# Covering the helical face of an anti-sigma factor antagonist with an antibody Fv

The surface covered here is a shallow, mixed one: two helices and the loops beside them, on an anti-sigma factor antagonist from Tissierellia. Apolar side chains run through its middle, with acidic and basic residues around them. Proteins of this class act by binding an anti-sigma factor, which frees its sigma factor. The binder is an antibody Fv, a paired heavy and light variable domain. The structures and the effects described here are computed, not measured: likely, but unverified.

Target sequence: MDVIKKDGIFYLSGEFDIFHAGNVESKIMEDYDKKSDLILDFSGVTFMDSTGLGILISMLKELEEDGNTILVKNATKRIKKVFEITELDKVFGIND

Starting heavy and light chains: VH: QVQLVQSGGGLVKPGGSLRLSCAASGFNFGYYKMSWIRQAPGKGLEWVSDISHFGDSTEYADFVKGRLTISRDNVKNSMYLHMNSLRVEDTAVYYCARFGIYLDVWGQGTLVTVSA VL: EIVMTQSPGTLSLSPGETATLSCRASQMIDDDFLAWYQQRRGQAPRLLIYGASYRATDTPDRFRGSGSGTDFILTISRLEPEDFAVYYCQYRDKDTLTFGQGTKLEIK

Residues are numbered sequentially along each chain, not by an antibody scheme. In the starting model, the heavy chain covered one helix with N28 and Y31, which lay against target I57, while Y31 also hydrogen-bonded to target E64. Heavy K33 paired with target E87, and heavy F99 and I101 covered target I85, T86, V82 and D49. The light chain faced the basic end of the site: its D30 and D32 paired with target K81 and R78, and its F33 rested on target V82 and I85. Light Y50 and Y54 met target F47.

Each step below was compared with the parent sequence, meaning the best design up to that point.

## Step 1: heavy S57Y and light D32E

Heavy S57Y in CDR-H2 and light D32E in CDR-L1 were made together, and the pair was predicted to bind far worse; the parent sequence stayed as it was. Light E32 kept the salt bridge and the packing on target R78, as expected of another acid. Heavy S57 had only grazed target E87, and Y57 found no lasting contact at all. The larger tyrosine may have fitted poorly there, but the contacts do not settle which mutation was responsible.

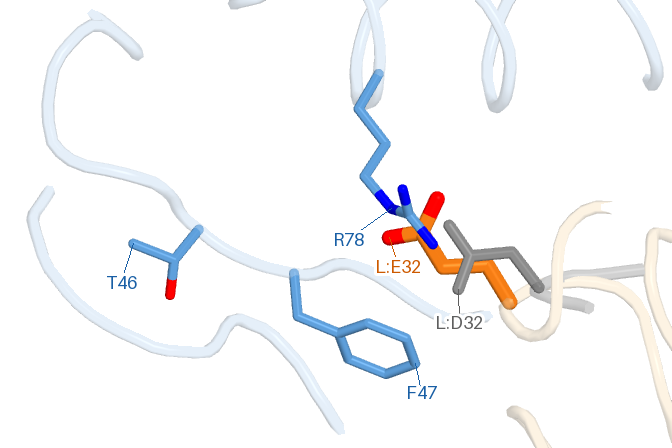
Light D32E beside target T46, F47 and R78, with the old side chain gray, the new one orange and the target's residues blue. Dashes in these pictures mark polar contacts in a single prediction; a bond that most other predictions lack is treated as absent in the text.

## Step 2: light D30G and light D32N

With light D30G and D32N, both in CDR-L1, predicted binding was greatly reduced, and neither mutation was kept. In the parent sequence, D30 made a salt bridge to target K81 and D32 made one to target R78. The new model gave no trustworthy placement, so its contacts cannot be read. Removing two negative charges that faced two basic residues probably weakened the attraction, though the pair does not show which aspartate mattered more.

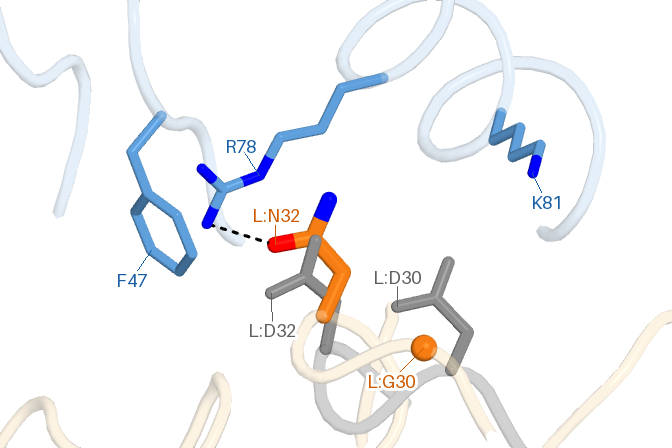
Light D32N and D30G near target F47, R78 and K81.

## Step 3: heavy Y32R and light R55W

Heavy Y32R in CDR-H1 was combined with light R55W in CDR-L2, and predicted affinity fell sharply. The parent sequence was retained. Heavy Y32 had lain against target I57, whereas light R55 had touched nothing consistently. Again the binder could not be placed reliably, so the new contacts are unknown. A positive charge in place of an aromatic ring may have suited apolar I57 badly, but the light-chain tryptophan could equally have contributed.

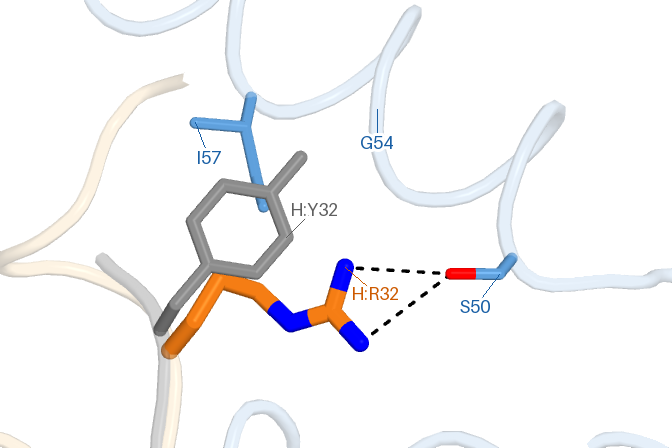
Heavy Y32R near target S50, G54 and I57.

## Step 4: heavy N28F

Heavy N28F, a single mutation in CDR-H1, left predicted binding about the same, so the parent sequence kept its asparagine. N28 already packed on target I57 and K61. F28 kept both contacts and added target S58. The aromatic ring probably suits I57 and the aliphatic part of K61, but in this background the extra contact brought no clear gain.

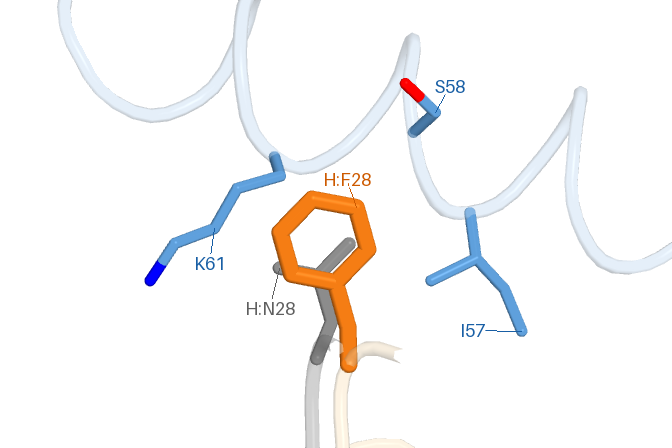
Heavy N28F over target I57, S58 and K61.

## Step 5: light I29V and light Y54R

Light I29V in CDR-L1 and light Y54R in CDR-L2 were predicted to bind better together, and both were carried into the parent sequence. Y54 had only packed on target F47. R54 kept that contact and added salt bridges to target E15 and D17, although it also sat near the like charge of target R78. Residue 29 touched the target neither before nor after. The new charge pairs are therefore the likelier source of the gain, but the mutations were not tested apart.

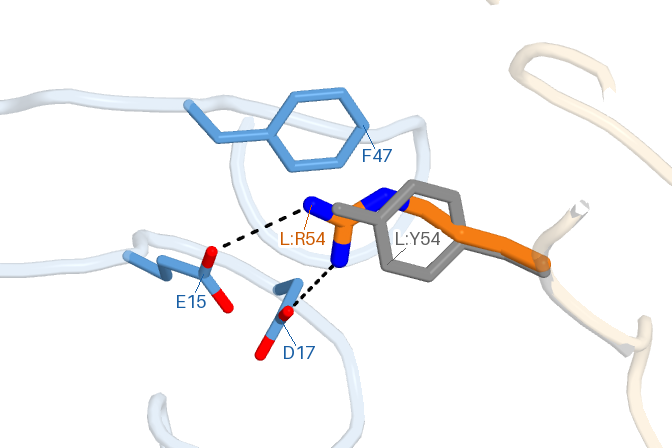
Light Y54R facing target E15, D17 and F47.

## Step 6: heavy G100Y and light R92K

Heavy G100Y in CDR-H3 and light R92K in CDR-L3 made predicted binding far worse, so the parent sequence was unchanged. Y100 gained packing on target S50 and L53 and a hydrogen bond to the backbone of S50, where G100 had made only slight contact. K92 still packed on target I85, as R92 had. Elsewhere, heavy K33 lost its hydrogen bond to the backbone of I85, and heavy D104 lost its bond to S50. A bulky ring in the tight space at 100 may have displaced its neighbors, though this pair alone cannot prove it.

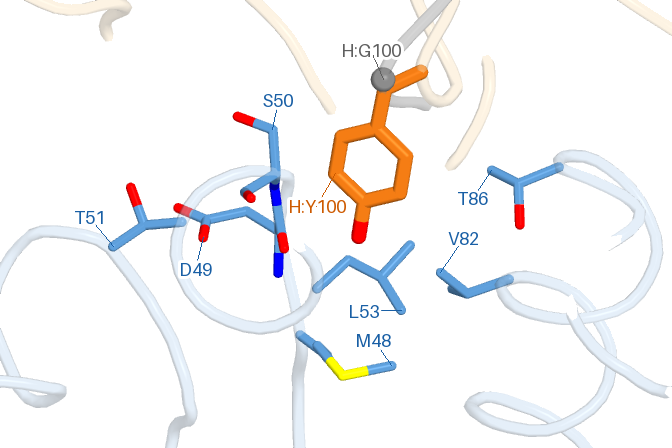
Heavy G100Y near target M48, D49, S50, T51, L53, V82 and T86.

## Step 7: light T96S

For light T96S, in CDR-L3, predicted affinity was essentially unchanged, and the mutation was not adopted. Neither T96 nor S96 made a steady contact with the target. The swap removes one methyl group and keeps the hydroxyl, so a small change away from the interface would be expected to matter little.

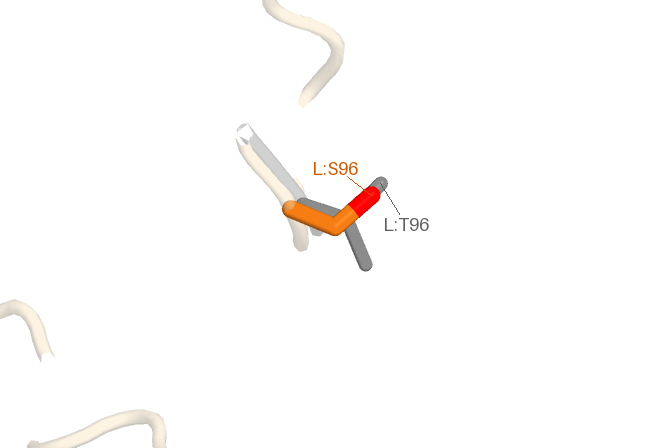
Light T96S, with no target residue close enough to be drawn.

## Step 8: light D95Y

Light D95Y, also in CDR-L3, was a much larger change in size and charge, yet it too was predicted to bind about as well as the parent sequence, which stood. Residue 95 did not touch the target in either form. Heavy H53 gained a hydrogen bond to the backbone of target E87, with no visible benefit. Distance from the target probably explains the indifference.

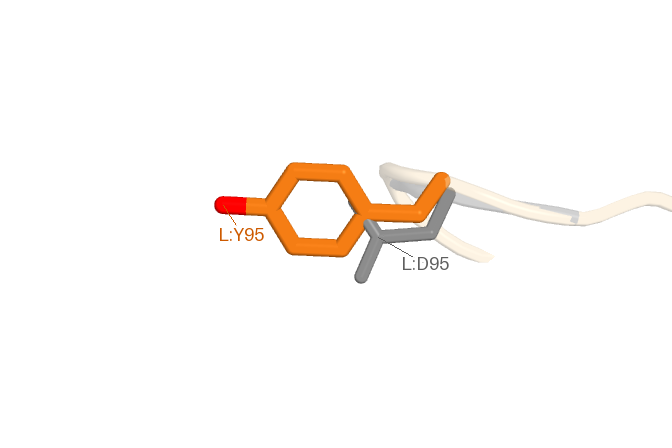
Light D95Y, with no target residue close enough to be drawn.

## Step 9: heavy Y32S and heavy S52D

Heavy Y32S in CDR-H1 and heavy S52D in CDR-H2 together produced no real change in predicted binding, and the parent sequence was kept. S32 lost the packing that Y32 had made on target I57. D52 packed on target E87 but put two negative charges close together. Meanwhile heavy Y31 reached target V91, heavy K33 packed on target T86, and heavy S57 hydrogen-bonded to E87. These gains may have offset the losses, so the result does not show that either mutation is harmless alone.

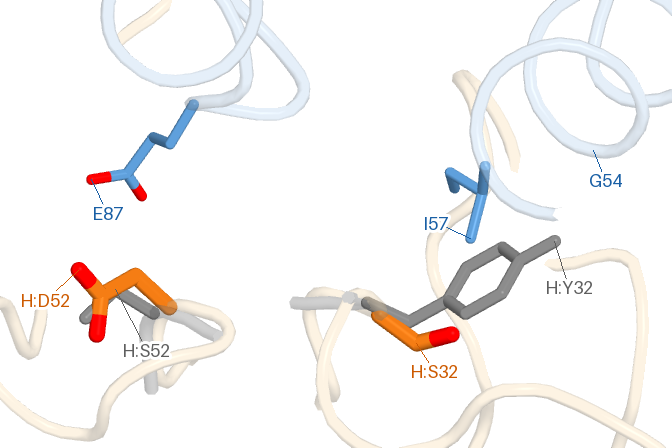
Heavy S52D and Y32S near target G54, I57 and E87.

## Step 10: heavy N28I and heavy H53K

Heavy N28I and heavy H53K, in CDR-H1 and CDR-H2, left predicted affinity level with that of the parent sequence, and neither was adopted. In the current parent model, N28 packed on target I57 alone; I28 packed on I57 and K61. H53 had packed on target L88 and V91, while K53 exchanged those contacts for a hydrogen bond to the backbone of target E87. Heavy K33 also lost its bond to the backbone of I85. Apolar gains at 28 were possibly balanced by losses elsewhere.

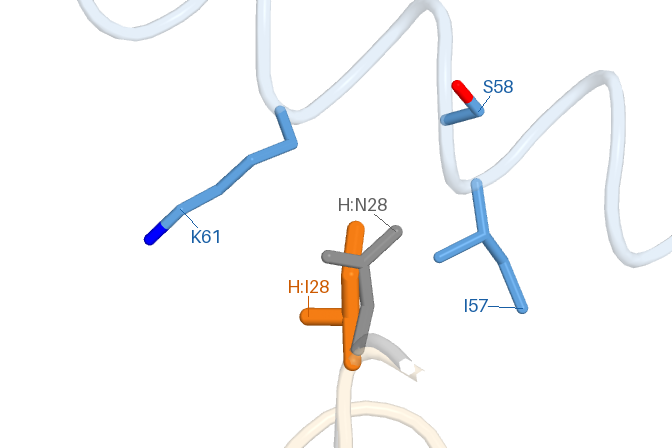
Heavy N28I over target I57, S58 and K61.

## Step 11: light S53I

Predicted binding was unchanged by light S53I in CDR-L2, and the parent sequence kept its serine. Neither side chain had a steady target contact. Isoleucine is larger and apolar, but with no target surface to cover, it probably had little to offer.

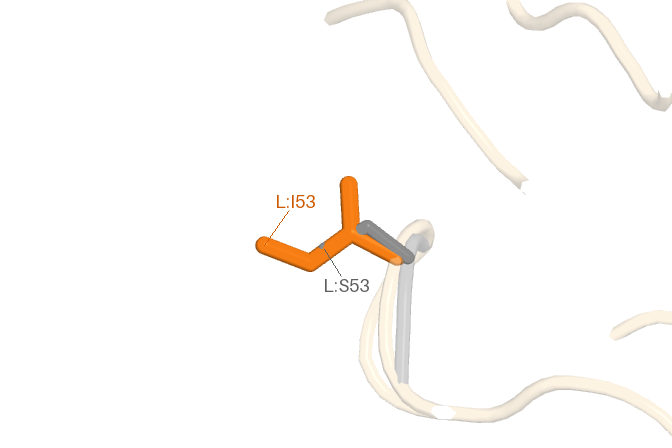
Light S53I, with no target residue close enough to be drawn.

## Step 12: heavy G100Y

Heavy G100Y was now tested alone, and predicted binding was again far worse; the glycine stayed. Y100 packed on target S50, L53 and T86, more than G100 had managed. Heavy H53 also gained a bond to the backbone of target E87, while light F33 lost its packing on target V82. This step shows that tyrosine at 100 is enough to cause a large predicted loss without any change at light 92. Its bulk is the likely problem, despite the added contacts.

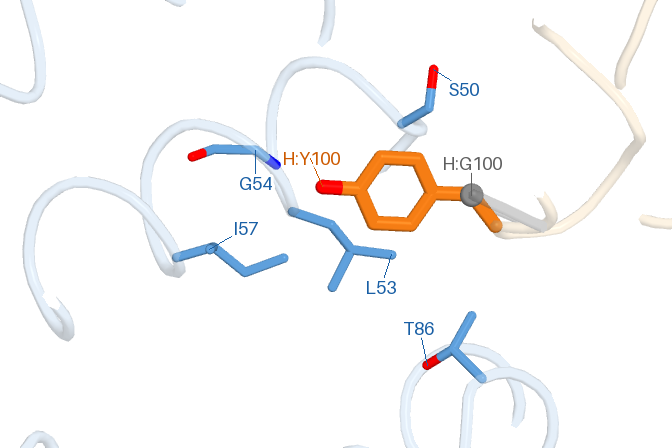
Heavy G100Y near target S50, L53, G54, I57 and T86.

## Step 13: light R54K and light R92L

Light R54K in CDR-L2 and light R92L in CDR-L3 caused a large fall in predicted affinity, and both were dropped. R54 had paired with target E15 and D17; K54 kept only the E15 salt bridge, along with packing on target F47. L92 still packed on target I85. Heavy K33 lost its contacts with I85 and E87. Lysine kept the charge but not the second pairing, which may be part of the cause; the share due to R92L is unknown.

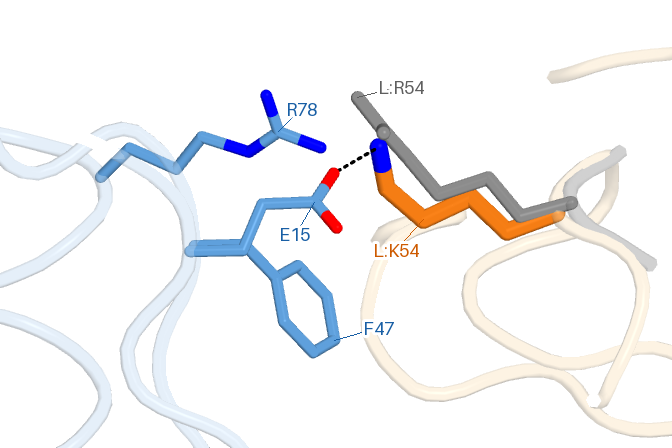
Light R54K near target E15, F47 and R78, with the old binder laid onto the new pose.

## Step 14: light Y50R

Light Y50R, a framework mutation, was predicted to bind worse, and the parent sequence was unchanged. Y50 had packed on target F47 and D49 and hydrogen-bonded to D49. R50 instead formed salt bridges with target D17 and D49, but light R54 lost its own bridge to D17, and light D32 no longer packed on target R78. The new positive charge probably competed with R54 for the same acid, so the gain in pairing was smaller than it looked.

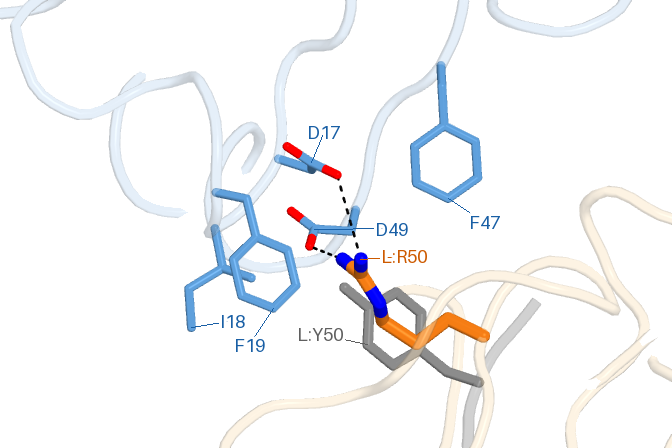
Light Y50R near target D17, I18, F19, F47 and D49.

## Step 15: heavy G100T and light R92H

Heavy G100T and light R92H, both in third CDR loops, reduced predicted binding, and the parent sequence remained in place. T100 packed on target S50, and H92 still packed on target I85. Heavy Y102 gained hydrogen bonds to S50 and its backbone, while heavy D104 lost its bond to S50. Added bulk at 100 may again have been costly, but the effect of R92H was not separated.

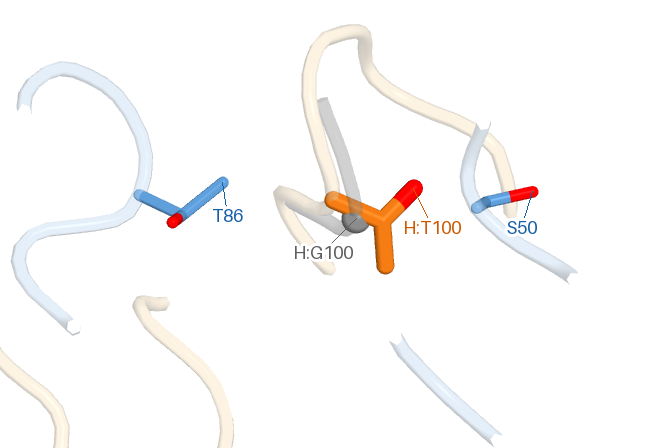
Heavy G100T near target S50 and T86.

## Step 16: heavy N28F and heavy G100A

Heavy N28F returned, now with heavy G100A, and the pair was predicted to bind better; both entered the parent sequence. F28 packed on target I57, S58 and K61, where N28 had reached only I57. A100 added just a methyl group and still only grazed target S50 and T86. Heavy H53 moved from target L88 to E87, and heavy D104 lost its bond to S50. The broader apolar contact at 28 may have helped, but N28F alone had brought no clear gain in the earlier background, so credit cannot be divided.

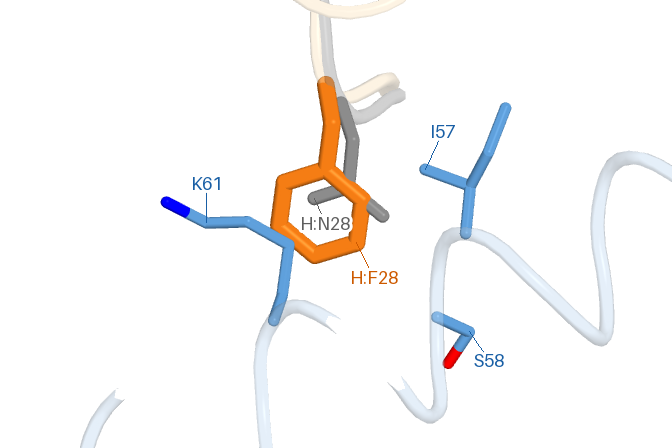
Heavy N28F over target I57, S58 and K61.

## Step 17: light D32S and light Y50P

Light D32S and light Y50P together left predicted binding about the same, and the parent sequence kept D32 and Y50. S32 replaced the salt bridge to target R78 with a hydrogen bond and packing. P50 lost every steady contact, including those with target F47 and D49. Light D30 also lost its pairing with target K81. On the heavy chain, the backbone of A100 hydrogen-bonded to target S50, and Y102 packed on D49. These new contacts may have compensated for the losses.

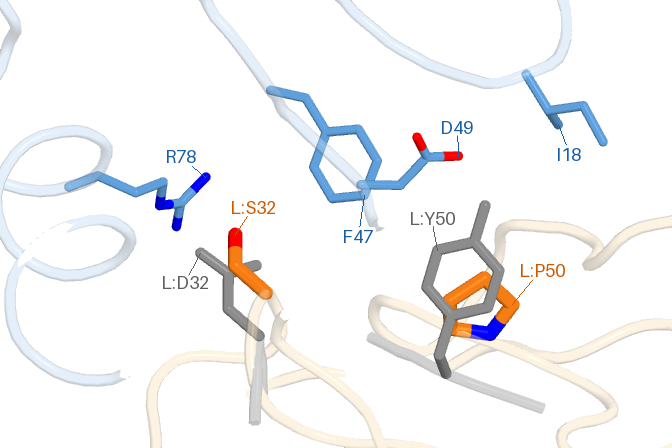
Light D32S and Y50P near target I18, F47, D49 and R78.

## Step 18: heavy F54N

Heavy F54N, a single mutation in CDR-H2, improved predicted binding and was taken into the parent sequence. Neither F54 nor N54 touched the target, so direct contacts do not explain the gain. Nearby, heavy Y31 packed on target E64, heavy S57 hydrogen-bonded to target E87, and heavy H53 returned to target L88. A polar side chain may simply suit this non-contacting position better than an exposed aromatic ring.

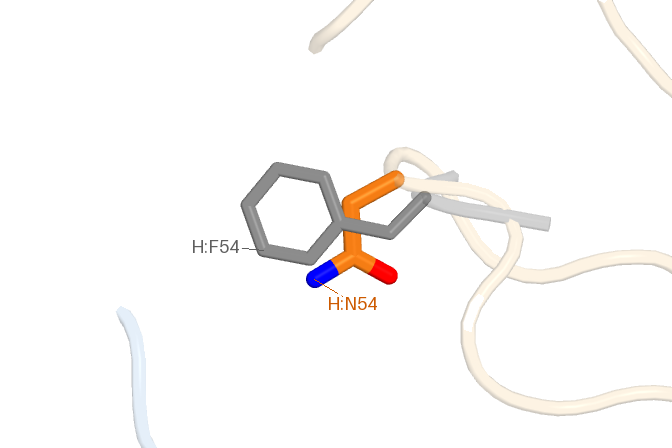
Heavy F54N, with no target residue close enough to be drawn.

## The final design

The best design carried heavy N28F, F54N and G100A with light I29V and Y54R. It was predicted to bind far better than the starting design, with a confidently modelled interface.

Final heavy and light chains: VH: QVQLVQSGGGLVKPGGSLRLSCAASGFFFGYYKMSWIRQAPGKGLEWVSDISHNGDSTEYADFVKGRLTISRDNVKNSMYLHMNSLRVEDTAVYYCARFAIYLDVWGQGTLVTVSA VL: EIVMTQSPGTLSLSPGETATLSCRASQMVDDDFLAWYQQRRGQAPRLLIYGASRRATDTPDRFRGSGSGTDFILTISRLEPEDFAVYYCQYRDKDTLTFGQGTKLEIK

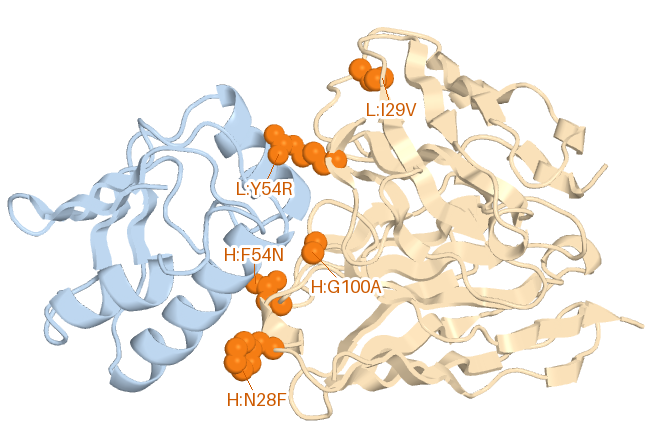
The whole final complex, with the target pale blue, the binder pale orange and the side chains that differ from the start shown as orange spheres.

## What this target wants from a binder

The predictions favor an apolar or aromatic side chain at heavy 28, over target I57 and K61, though its benefit appeared only alongside G100A. Heavy Y31 and K33 anchor the neighboring surface through target E64, E87 and the backbone of I85. Heavy F99 and I101 and light F33 cover the apolar center. None of these five was mutated, so their importance is inferred from contacts alone.

Heavy 100 should stay small. Tyrosine was clearly unfavorable by itself, threonine was in a pair that did worse, and alanine was in one that did better. More contacts there did not mean better predicted binding.

On the light chain, arginine at 54 is favored for its reach to target E15 and D17; lysine kept only one of those pairings. A second arginine, at 50, is best avoided. Acids at 30 and 32 suit target K81 and R78, and losing both together looked harmful, although serine at 32 was tolerated alongside Y50P. Light 92 packed on target I85 in every form tried, but was never tested alone.

Away from the contact surface, light 53, 95 and 96 offered little leverage, while heavy 54 favored a polar residue over phenylalanine. That last result is a reminder to test positions beside the interface as well as those within it.